# Mutating a minibinder against an Aestuariivirga response regulator domain

The target, a response regulatory domain-containing protein from Aestuariivirga: MEKRLRSARVELLDQCLVVEDDSIIRLDLEQTLKGFGLKHVHGASTLEAAAEIISSSPIRFAVLDYNIGPSNTVAMAEALVASGVPALFLTAYGTSVELPESLSRMQVLAKPFSSELLAEAMLKELGRLSPPAEPDVCDGGCCV

The starting 64-residue minibinder: QPSDDELEALFRAKFRKYGQRARELIRNNRERDEAFYRELERILSKYLTLAVIYRKFLERRRAQ

In silico complex, binder last:
Amino acid sequence: MEKRLRSARVELLDQCLVVEDDSIIRLDLEQTLKGFGLKHVHGASTLEAAAEIISSSPIRFAVLDYNIGPSNTVAMAEALVASGVPALFLTAYGTSVELPESLSRMQVLAKPFSSELLAEAMLKELGRLSPPAEPDVCDGGCCV
Amino acid sequence: QPSDDELEALFRAKFRKYGQRARELIRNNRERDEAFYRELERILSKYLTLAVIYRKFLERRRAQ
């Protein structure tokens, strides 16, 4: 999983945004993403800081904590997706989030999560917007 | 670039902060409605996420 992220052209994920208000959780997310091979991971603790980063950097993927301060990241996610920027939500464990239909197929990952689950969610979201070529018929175990 | 001791202190402060917020939420809310449970789950999810990160931090320190 993590190797596929690195092999899938790190430059396509070169500019990643993380929106998370807790400084330790945000640092850990940044370190995890850099461990996948991403060069530029931008952390923001507020919607305003995140908007500045989006306007000044060519963001290629966003990891968004659903709740940020007294607000949420739904409108930001809608704007990112409308611009062709893949994103995923992080949510509190045990909490359902109401999402508009424009985001109904977006990946949502409950906290706490492993780095493997984060990488899997990122790959699924990238595949949804740029579907990978599926291997043809021989991978069903019949051709080995 | 915080030292390991500075990180330890920051972790302890964060656990205290979220623990206090949960206790205050419970004490200050007589109604156990959906908003109460949603906020409690948010606080506890932050706490649990920090606990997972803290375990990784301790494992890295022991391996040194």

The site on the target included an acidic cluster (Glu20, Asp21, Asp22, Asp65), a helix bearing Ile24, Ile25 and Asp28, and loops carrying Asn67, Ala92 to Ser96, Lys111 and Pro112. The binder met it with two helices.

All structures and outcomes here were computed, and none was confirmed by experiment. Each step was compared with the parent sequence, meaning the best design up to that point.

## Step 1: Tyr18Asn and Ser45Trp

Binder Tyr18, on the first helix, hydrogen-bonded to target Asp22. Ser45, on the second, touched target Ala92 and bonded to the Tyr93 backbone. Relative to the parent sequence, the mutations made the predicted interaction much weaker.

Asn18 made no steady contact, while Trp45 lay against target Tyr93 and Pro112. Asparagine may have been too short, or tryptophan too bulky.

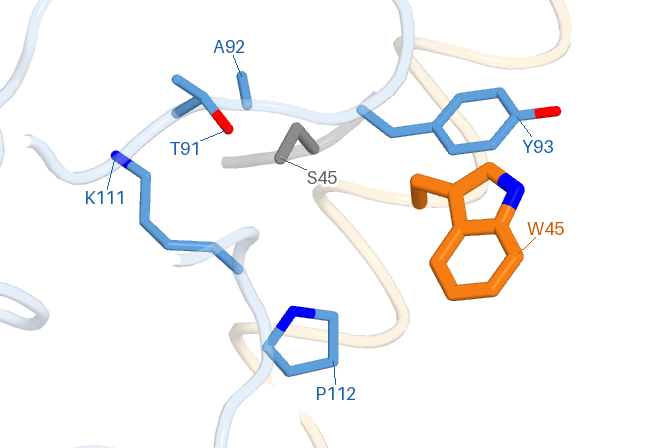
Ser45Trp near target Ala92, Tyr93 and Pro112, with the old side chain gray, the new one orange and target residues blue. Dashes in these pictures mark polar contacts in a single prediction; some don't hold up in repeat predictions, and the text doesn't count them.

## Step 2: Phe11Tyr and Lys14Gln

Both first-helix residues rested on target Ile24, and Lys14 also formed a salt bridge with Asp22 and a hydrogen bond with Ser23. In a word, the prediction was worse.

Both replacements still reached target Ile24, but Gln14 lost the Ser23 bond and only hydrogen-bonded to Asp22. Losing the charge pair was a plausible cause.

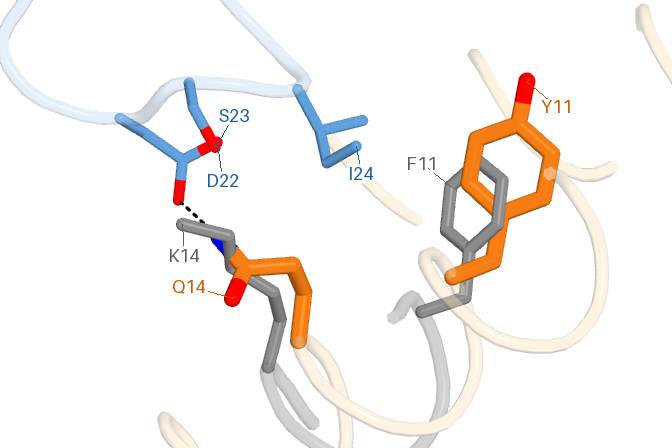
Lys14Gln and Phe11Tyr beside target Asp22, Ser23 and Ile24.

## Step 3: Glu41Phe, Leu50Phe, Val52Ser and Lys56Ala

Along the binder's second helix, Glu41 hydrogen-bonded to target Thr95, Leu50 covered Ile24 and Ile25, Val52 grazed Pro112, and Lys56 paired with Asp28. This set tended to worsen modeled binding severely.

Ser52 touched target Pro112, but Phe41 and Ala56 had no steady partners. Phe50 extended to target Asp22, possibly crowding binder Lys14 and Tyr18, which stopped packing there.

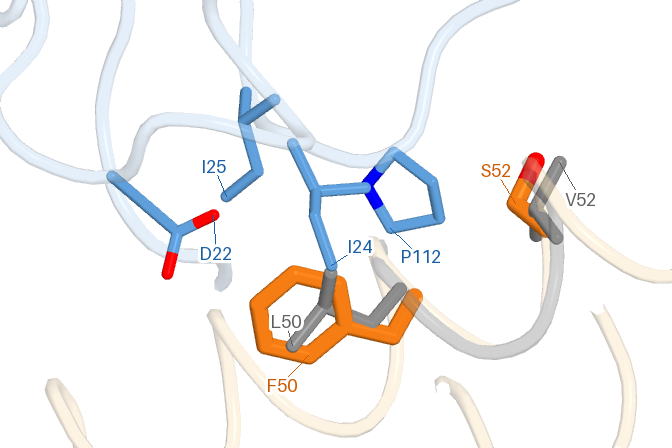
Leu50Phe and Val52Ser with target Asp22, Ile24, Ile25 and Pro112.

## Step 4: Lys46Arg and Ile53Val

Binder Lys46 formed salt bridges with target Glu20, Asp21 and Asp65, while Ile53 lay across Ile24, Ile25 and Asp28. According to the model, these mutations likely diminished binding a great deal.

Arg46 kept the bridges, but Val53 reached only target Asp28. Lost hydrophobic contact or a poorer fit of the larger arginine could have been responsible.

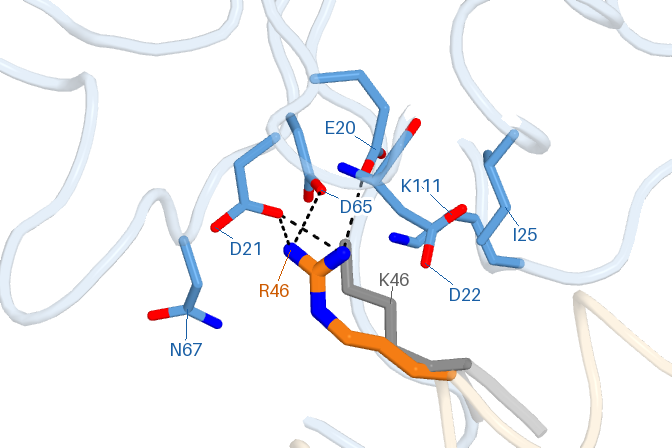
Lys46Arg among target Glu20, Asp21, Asp65 and Lys111.

## Step 5: Glu41Gln, Leu48Glu, Leu50Phe and Ile53Glu

Binder Glu41 bonded to target Thr95, Leu48 sat against Pro112, and Leu50 and Ile53 covered Ile24 and Ile25. Modeling suggested that the binder lost much of its affinity.

No reliable complex emerged. Glutamates probably suited these nonpolar contacts poorly, particularly at binder position 53, near target Asp28.

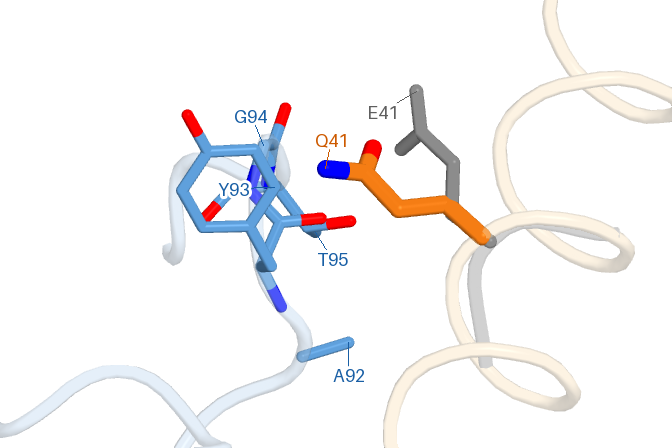
Glu41Gln, overlaid on the parent pose, near target Ala92 to Thr95.

## Step 6: Glu41Leu, Arg42Lys, Lys46Glu and Val52Ile

Binder Glu41 engaged target Thr95, Arg42 touched Asn67 and the Gly69 backbone, Lys46 faced the acidic cluster, and Val52 brushed Pro112. The predicted interaction was far weaker than the parent's.

The model could not place the binder confidently. My main suspect was Glu46, a negative charge where the target's carboxylates would repel it.

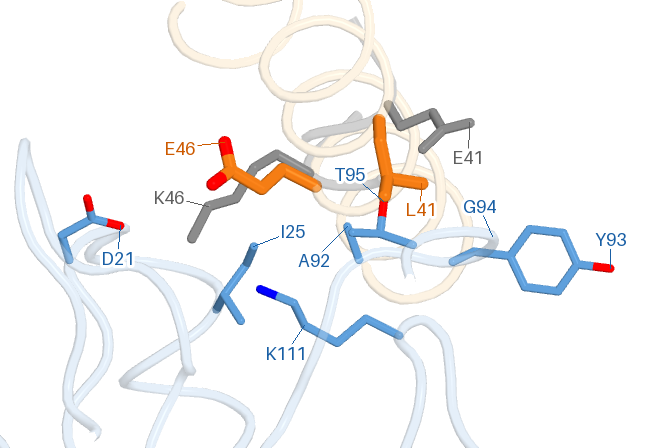
Lys46Glu and Glu41Leu, overlaid on the parent pose, with target Asp21, Thr95 and Lys111.

## Step 7: Lys14Asn, Arg42Lys, Ser45Lys and Thr49Asp

Binder Lys14 paired with target Asp22, Arg42 touched Asn67, Ser45 met Ala92 and Tyr93, and Thr49 rested on Ile25. The short verdict on predicted binding was much worse.

Lys42 kept target Asn67, Lys45 added a bond to Thr95, and Asp49 paired with Lys111. However, Asp49 also approached target Asp65, Asn14 lost the salt bridge, and binder Leu48 and Leu50 lost packing. These costs apparently outweighed the new bonds.

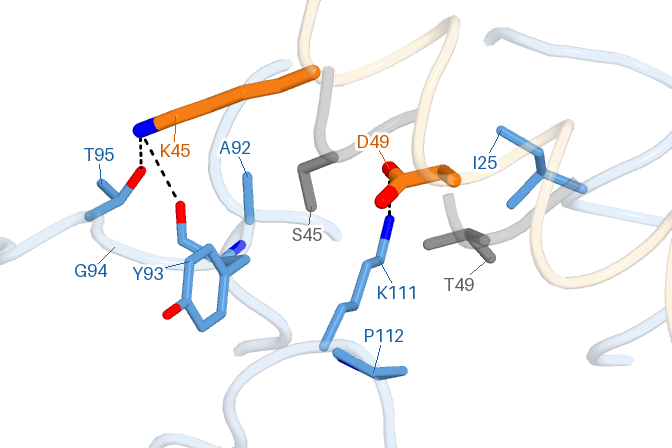
Ser45Lys and Thr49Asp near target Ile25, Ala92, Thr95 and Lys111.

## Step 8: Glu8Gln and Glu34Arg

Neither binder glutamate, one on each helix, had a steady target contact. This pair tended to improve modeled binding, and it became the parent sequence.

The replacements made no steady contacts either, so the contacts did not explain the gain. A more positive binder might have suited the acidic site.

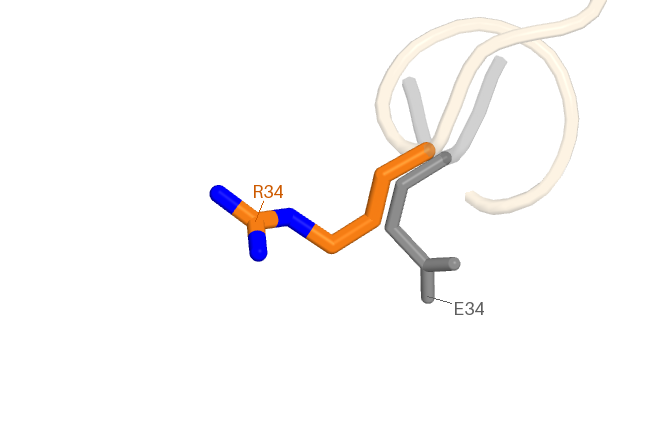
Glu34Arg, with no target residue close enough to be drawn.

## Step 9: Leu10Met and Lys56Leu

Binder Leu10 leaned on target Ile24, and Lys56 formed a salt bridge with Asp28. From what the model showed, the mutations likely diminished binding.

Met10 kept its contact, whereas Leu56 had no steady partner, pointing to the lost salt bridge as the likelier cause.

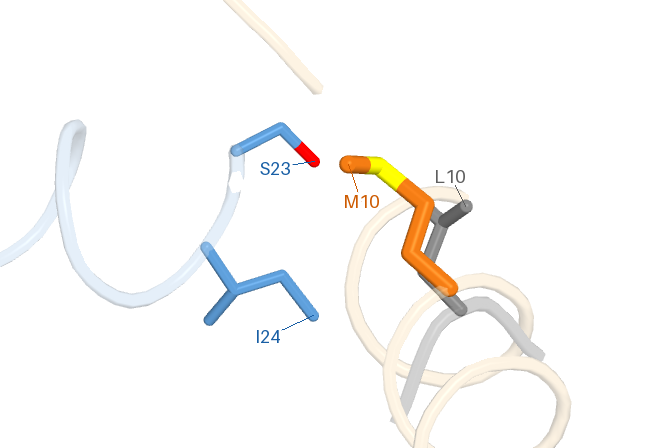
Leu10Met beside target Ser23 and Ile24.

## Step 10: Gln1Leu, Lys14Arg, Tyr18Leu and Ile53Val

Binder Gln1, in the terminal loop, had no steady contact. Lys14 and Tyr18 held target Asp22, and Ile53 touched Ile25 and Asp28. Modeling suggested a large loss of affinity.

Leu1 found target Gln31 and Arg14 kept the salt bridge. But Leu18 let go of target Asp22, Val53 left Ile25, and binder Lys46 lost its bridge to Asp65, any of which could have mattered.

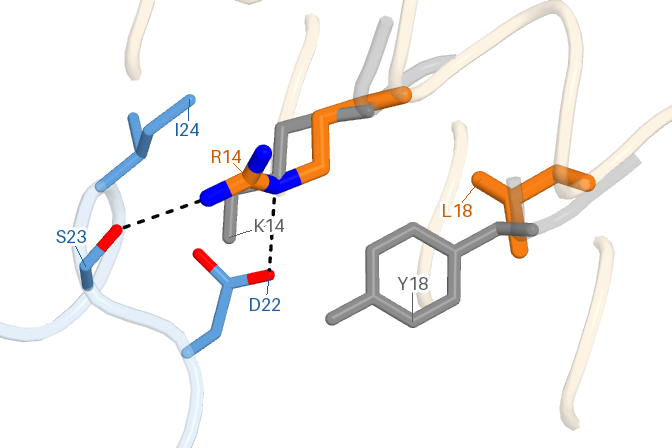
Lys14Arg and Tyr18Leu near target Asp22, Ser23 and Ile24.

## Step 11: Phe11Ile, Arg38Asp, Glu41Asn and Arg42Ile

Binder Phe11 touched target Ile24, Arg38 had no steady partner, Glu41 bonded to Thr95, and Arg42 lay against Asn67. Relative to the parent sequence, the predicted interaction was stronger, and all four mutations were carried forward.

Ile11 and Ile42 preserved the packing. Asp38 touched target Thr95 and hydrogen-bonded to Ser96, including its backbone, while Asn41 bonded to the Gly94 backbone. Short polar side chains seemed to suit this loop, though no mutation was tested alone.

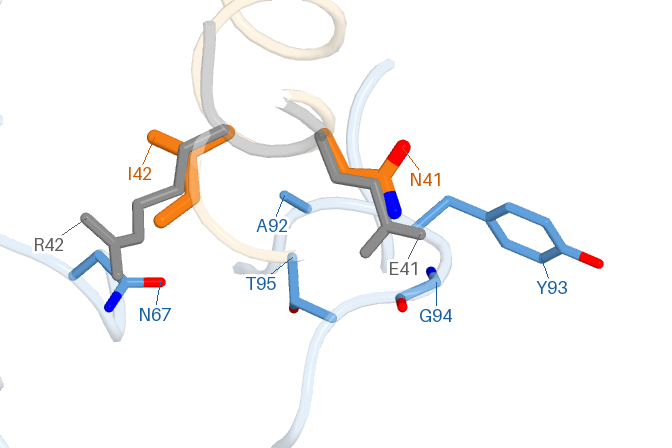
Glu41Asn and Arg42Ile with target Asn67, Gly94 and Thr95.

## Step 12: Leu7Glu, Lys14Glu, Asp38Lys and Ser45Val

Binder Leu7 skimmed target Ile24, Lys14 paired with Asp22, Asp38 held Ser96, and Ser45 touched Ala92. Summed up briefly, the prediction was far worse.

No dependable binding geometry was found. The charge reversals probably set Glu14 against target Asp22 and removed the hydrogen-bond acceptor facing Ser96.

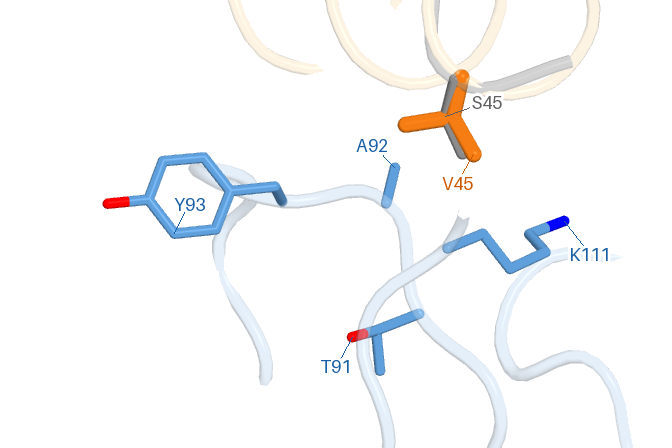
Ser45Val, overlaid on the parent pose, near target Thr91, Ala92 and Tyr93.

## Step 13: Lys14Gln, Tyr18Phe, Asp38His and Leu50Met

Binder Lys14 and Tyr18 gripped target Asp22, Asp38 bonded to Ser96, and Leu50 covered Ile24 and Ile25. This combination tended to worsen modeled binding sharply.

Met50 kept its packing, but Gln14 offered only a hydrogen bond. Phe18, lacking the hydroxyl, hardly reached target Asp22, and His38 only brushed Asn67 and Thr95. Weakened polar anchoring was the likely reason.

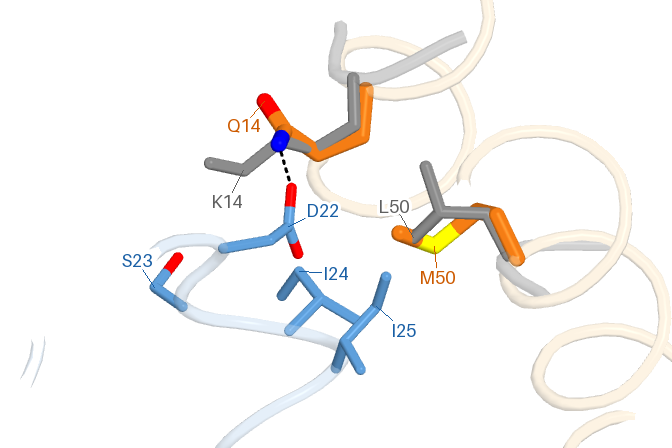
Lys14Gln and Leu50Met beside target Asp22, Ile24 and Ile25.

## Step 14: Leu10Phe, Ile42Met, Leu50Phe and Lys56Val

Binder Leu10 now only grazed target Ile24. Ile42 touched Asn67, Leu50 covered the isoleucines, and Lys56 paired with Asp28. By the model's account, these mutations likely cut binding substantially.

The placement was too uncertain to read contacts. Extra bulk at binder position 50 and the missing Lys56 charge were both plausible causes.

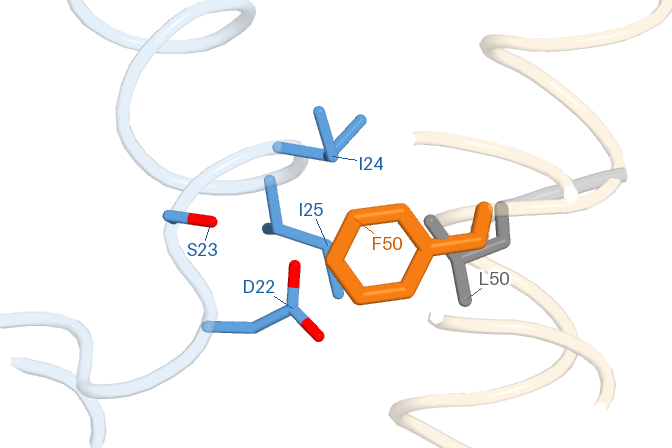
Leu50Phe, overlaid on the parent pose, near target Asp22, Ile24 and Ile25.

## Step 15: Leu48Phe and Leu50Lys

Binder Leu48 rested on target Pro112, and Leu50 on Ile24 and Ile25. Modeling suggested that affinity fell steeply.

The complex could not be modeled with confidence. Lys50 would have put a charge on a hydrophobic patch, and Phe48 may have added a steric problem.

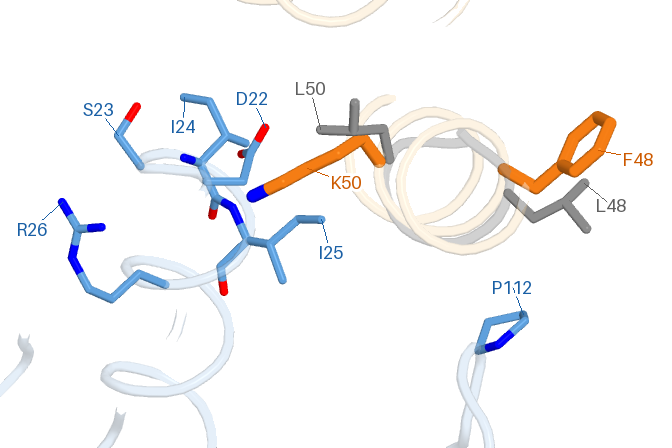
Leu48Phe and Leu50Lys, overlaid on the parent pose, with target Ile24, Ile25 and Pro112.

## Step 16: Tyr18Glu, Asp38Asn, Ile42His and Ile53Tyr

Binder Tyr18 bonded to target Asp22, Asp38 held Ser96, Ile42 touched Asn67, and Ile53 spanned Ile24, Ile25 and Asp28. Against the parent sequence, the predicted interaction was much weaker.

No trustworthy arrangement resulted. Glu18 may have been repelled by target Asp22, and Tyr53 may have been too large.

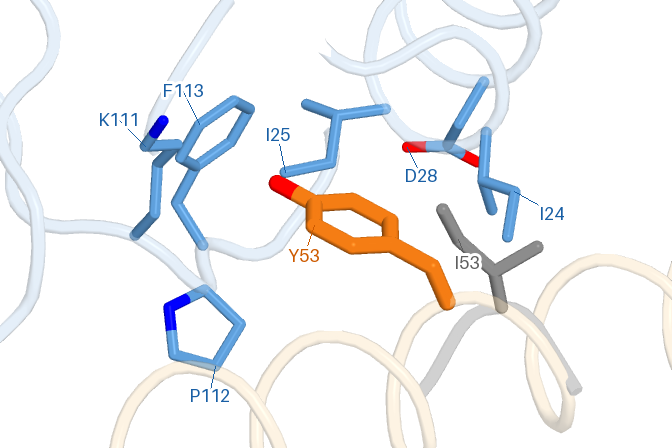
Ile53Tyr near target Ile24, Ile25 and Asp28.

## Step 17: Ser45Asp and Leu50Phe

Binder Ser45 touched target Ala92, and Leu50 sat on Ile24 and Ile25. My summary of the prediction was considerably worse.

Asp45 gained a salt bridge with target Lys111. Phe50 again reached target Asp22, where binder Lys14 lost its packing and Tyr18 lost both packing and hydrogen bond. The echo of step 3 suggested crowding by the ring.

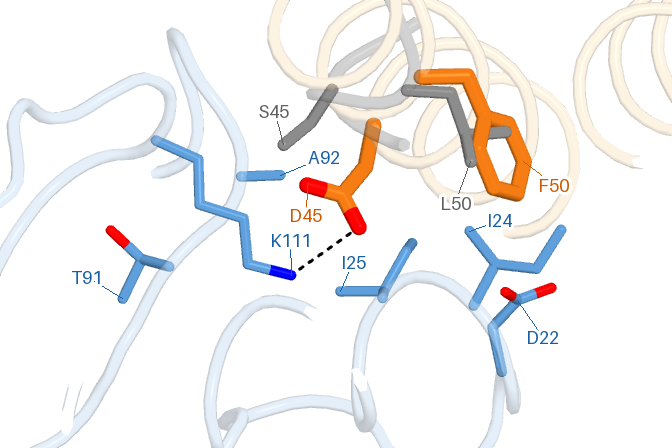
Ser45Asp and Leu50Phe with target Asp22, Ile24, Ala92 and Lys111.

## Step 18: Phe15Leu, Arg23Ile, Ile42Arg and Leu50Val

Binder Phe15 and Arg23, on the first helix, had no steady target contacts. Ile42 touched target Asn67, and Leu50 covered Ile24 and Ile25. This set tended to leave modeled binding about the same, and the parent sequence stayed.

Binder Leu15 and Ile23 remained uninvolved. Val50 kept only target Ile25, while Arg42 touched Asn67 and Ala92. Either these changes were tolerated or their effects offset each other.

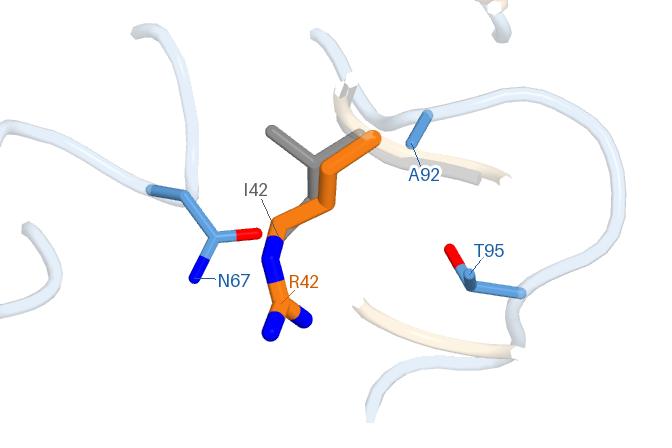
Ile42Arg near target Asn67, Ala92 and Thr95.

## What this target wants from a binder

The best design came from step 11, with a confidently modeled interface and better predicted binding than the start. It carried Glu8Gln, Phe11Ile, Glu34Arg, Arg38Asp, Glu41Asn and Arg42Ile.

Its sequence: QPSDDELQALIRAKFRKYGQRARELIRNNRERDRAFYDELNIILSKYLTLAVIYRKFLERRRAQ

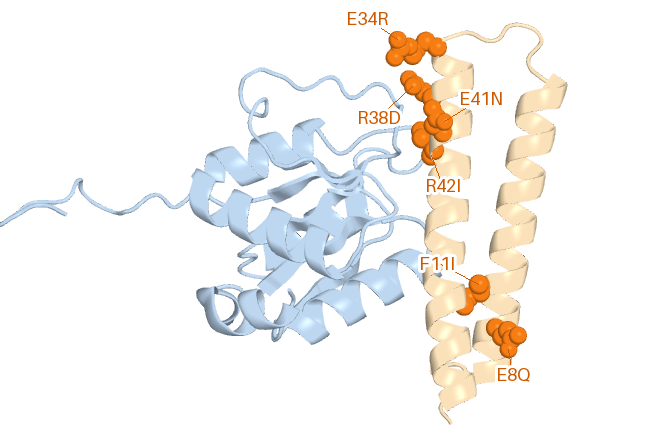
The whole final complex, with the target pale blue, the binder pale orange and side chains that differ from the start as orange spheres.

Mutations always came in groups, so preferences at single positions were inferred. The predictions favored positive binder residues facing the target's acids: Lys46 at Glu20, Asp21 and Asp65, Lys14 at Asp22, and Lys56 at Asp28. They also favored Tyr18, whose hydroxyl could bond to target Asp22.

Over target Ile24 and Ile25, they favored medium-sized side chains at binder Ile11, Thr49, Leu50 and Ile53, with Leu48 on target Pro112. Along the target's Ala92 to Ser96 loop, they favored short polar residues, namely binder Asp38, Asn41 and Ser45. Binder position 42 appeared to accept isoleucine or arginine.

The predictions argued against acids facing the acidic cluster, charges on the hydrophobic contacts, phenylalanine at binder position 50, valine at 53, and replacing Ser45. New salt bridges to target Lys111 did not rescue designs that gave up existing contacts.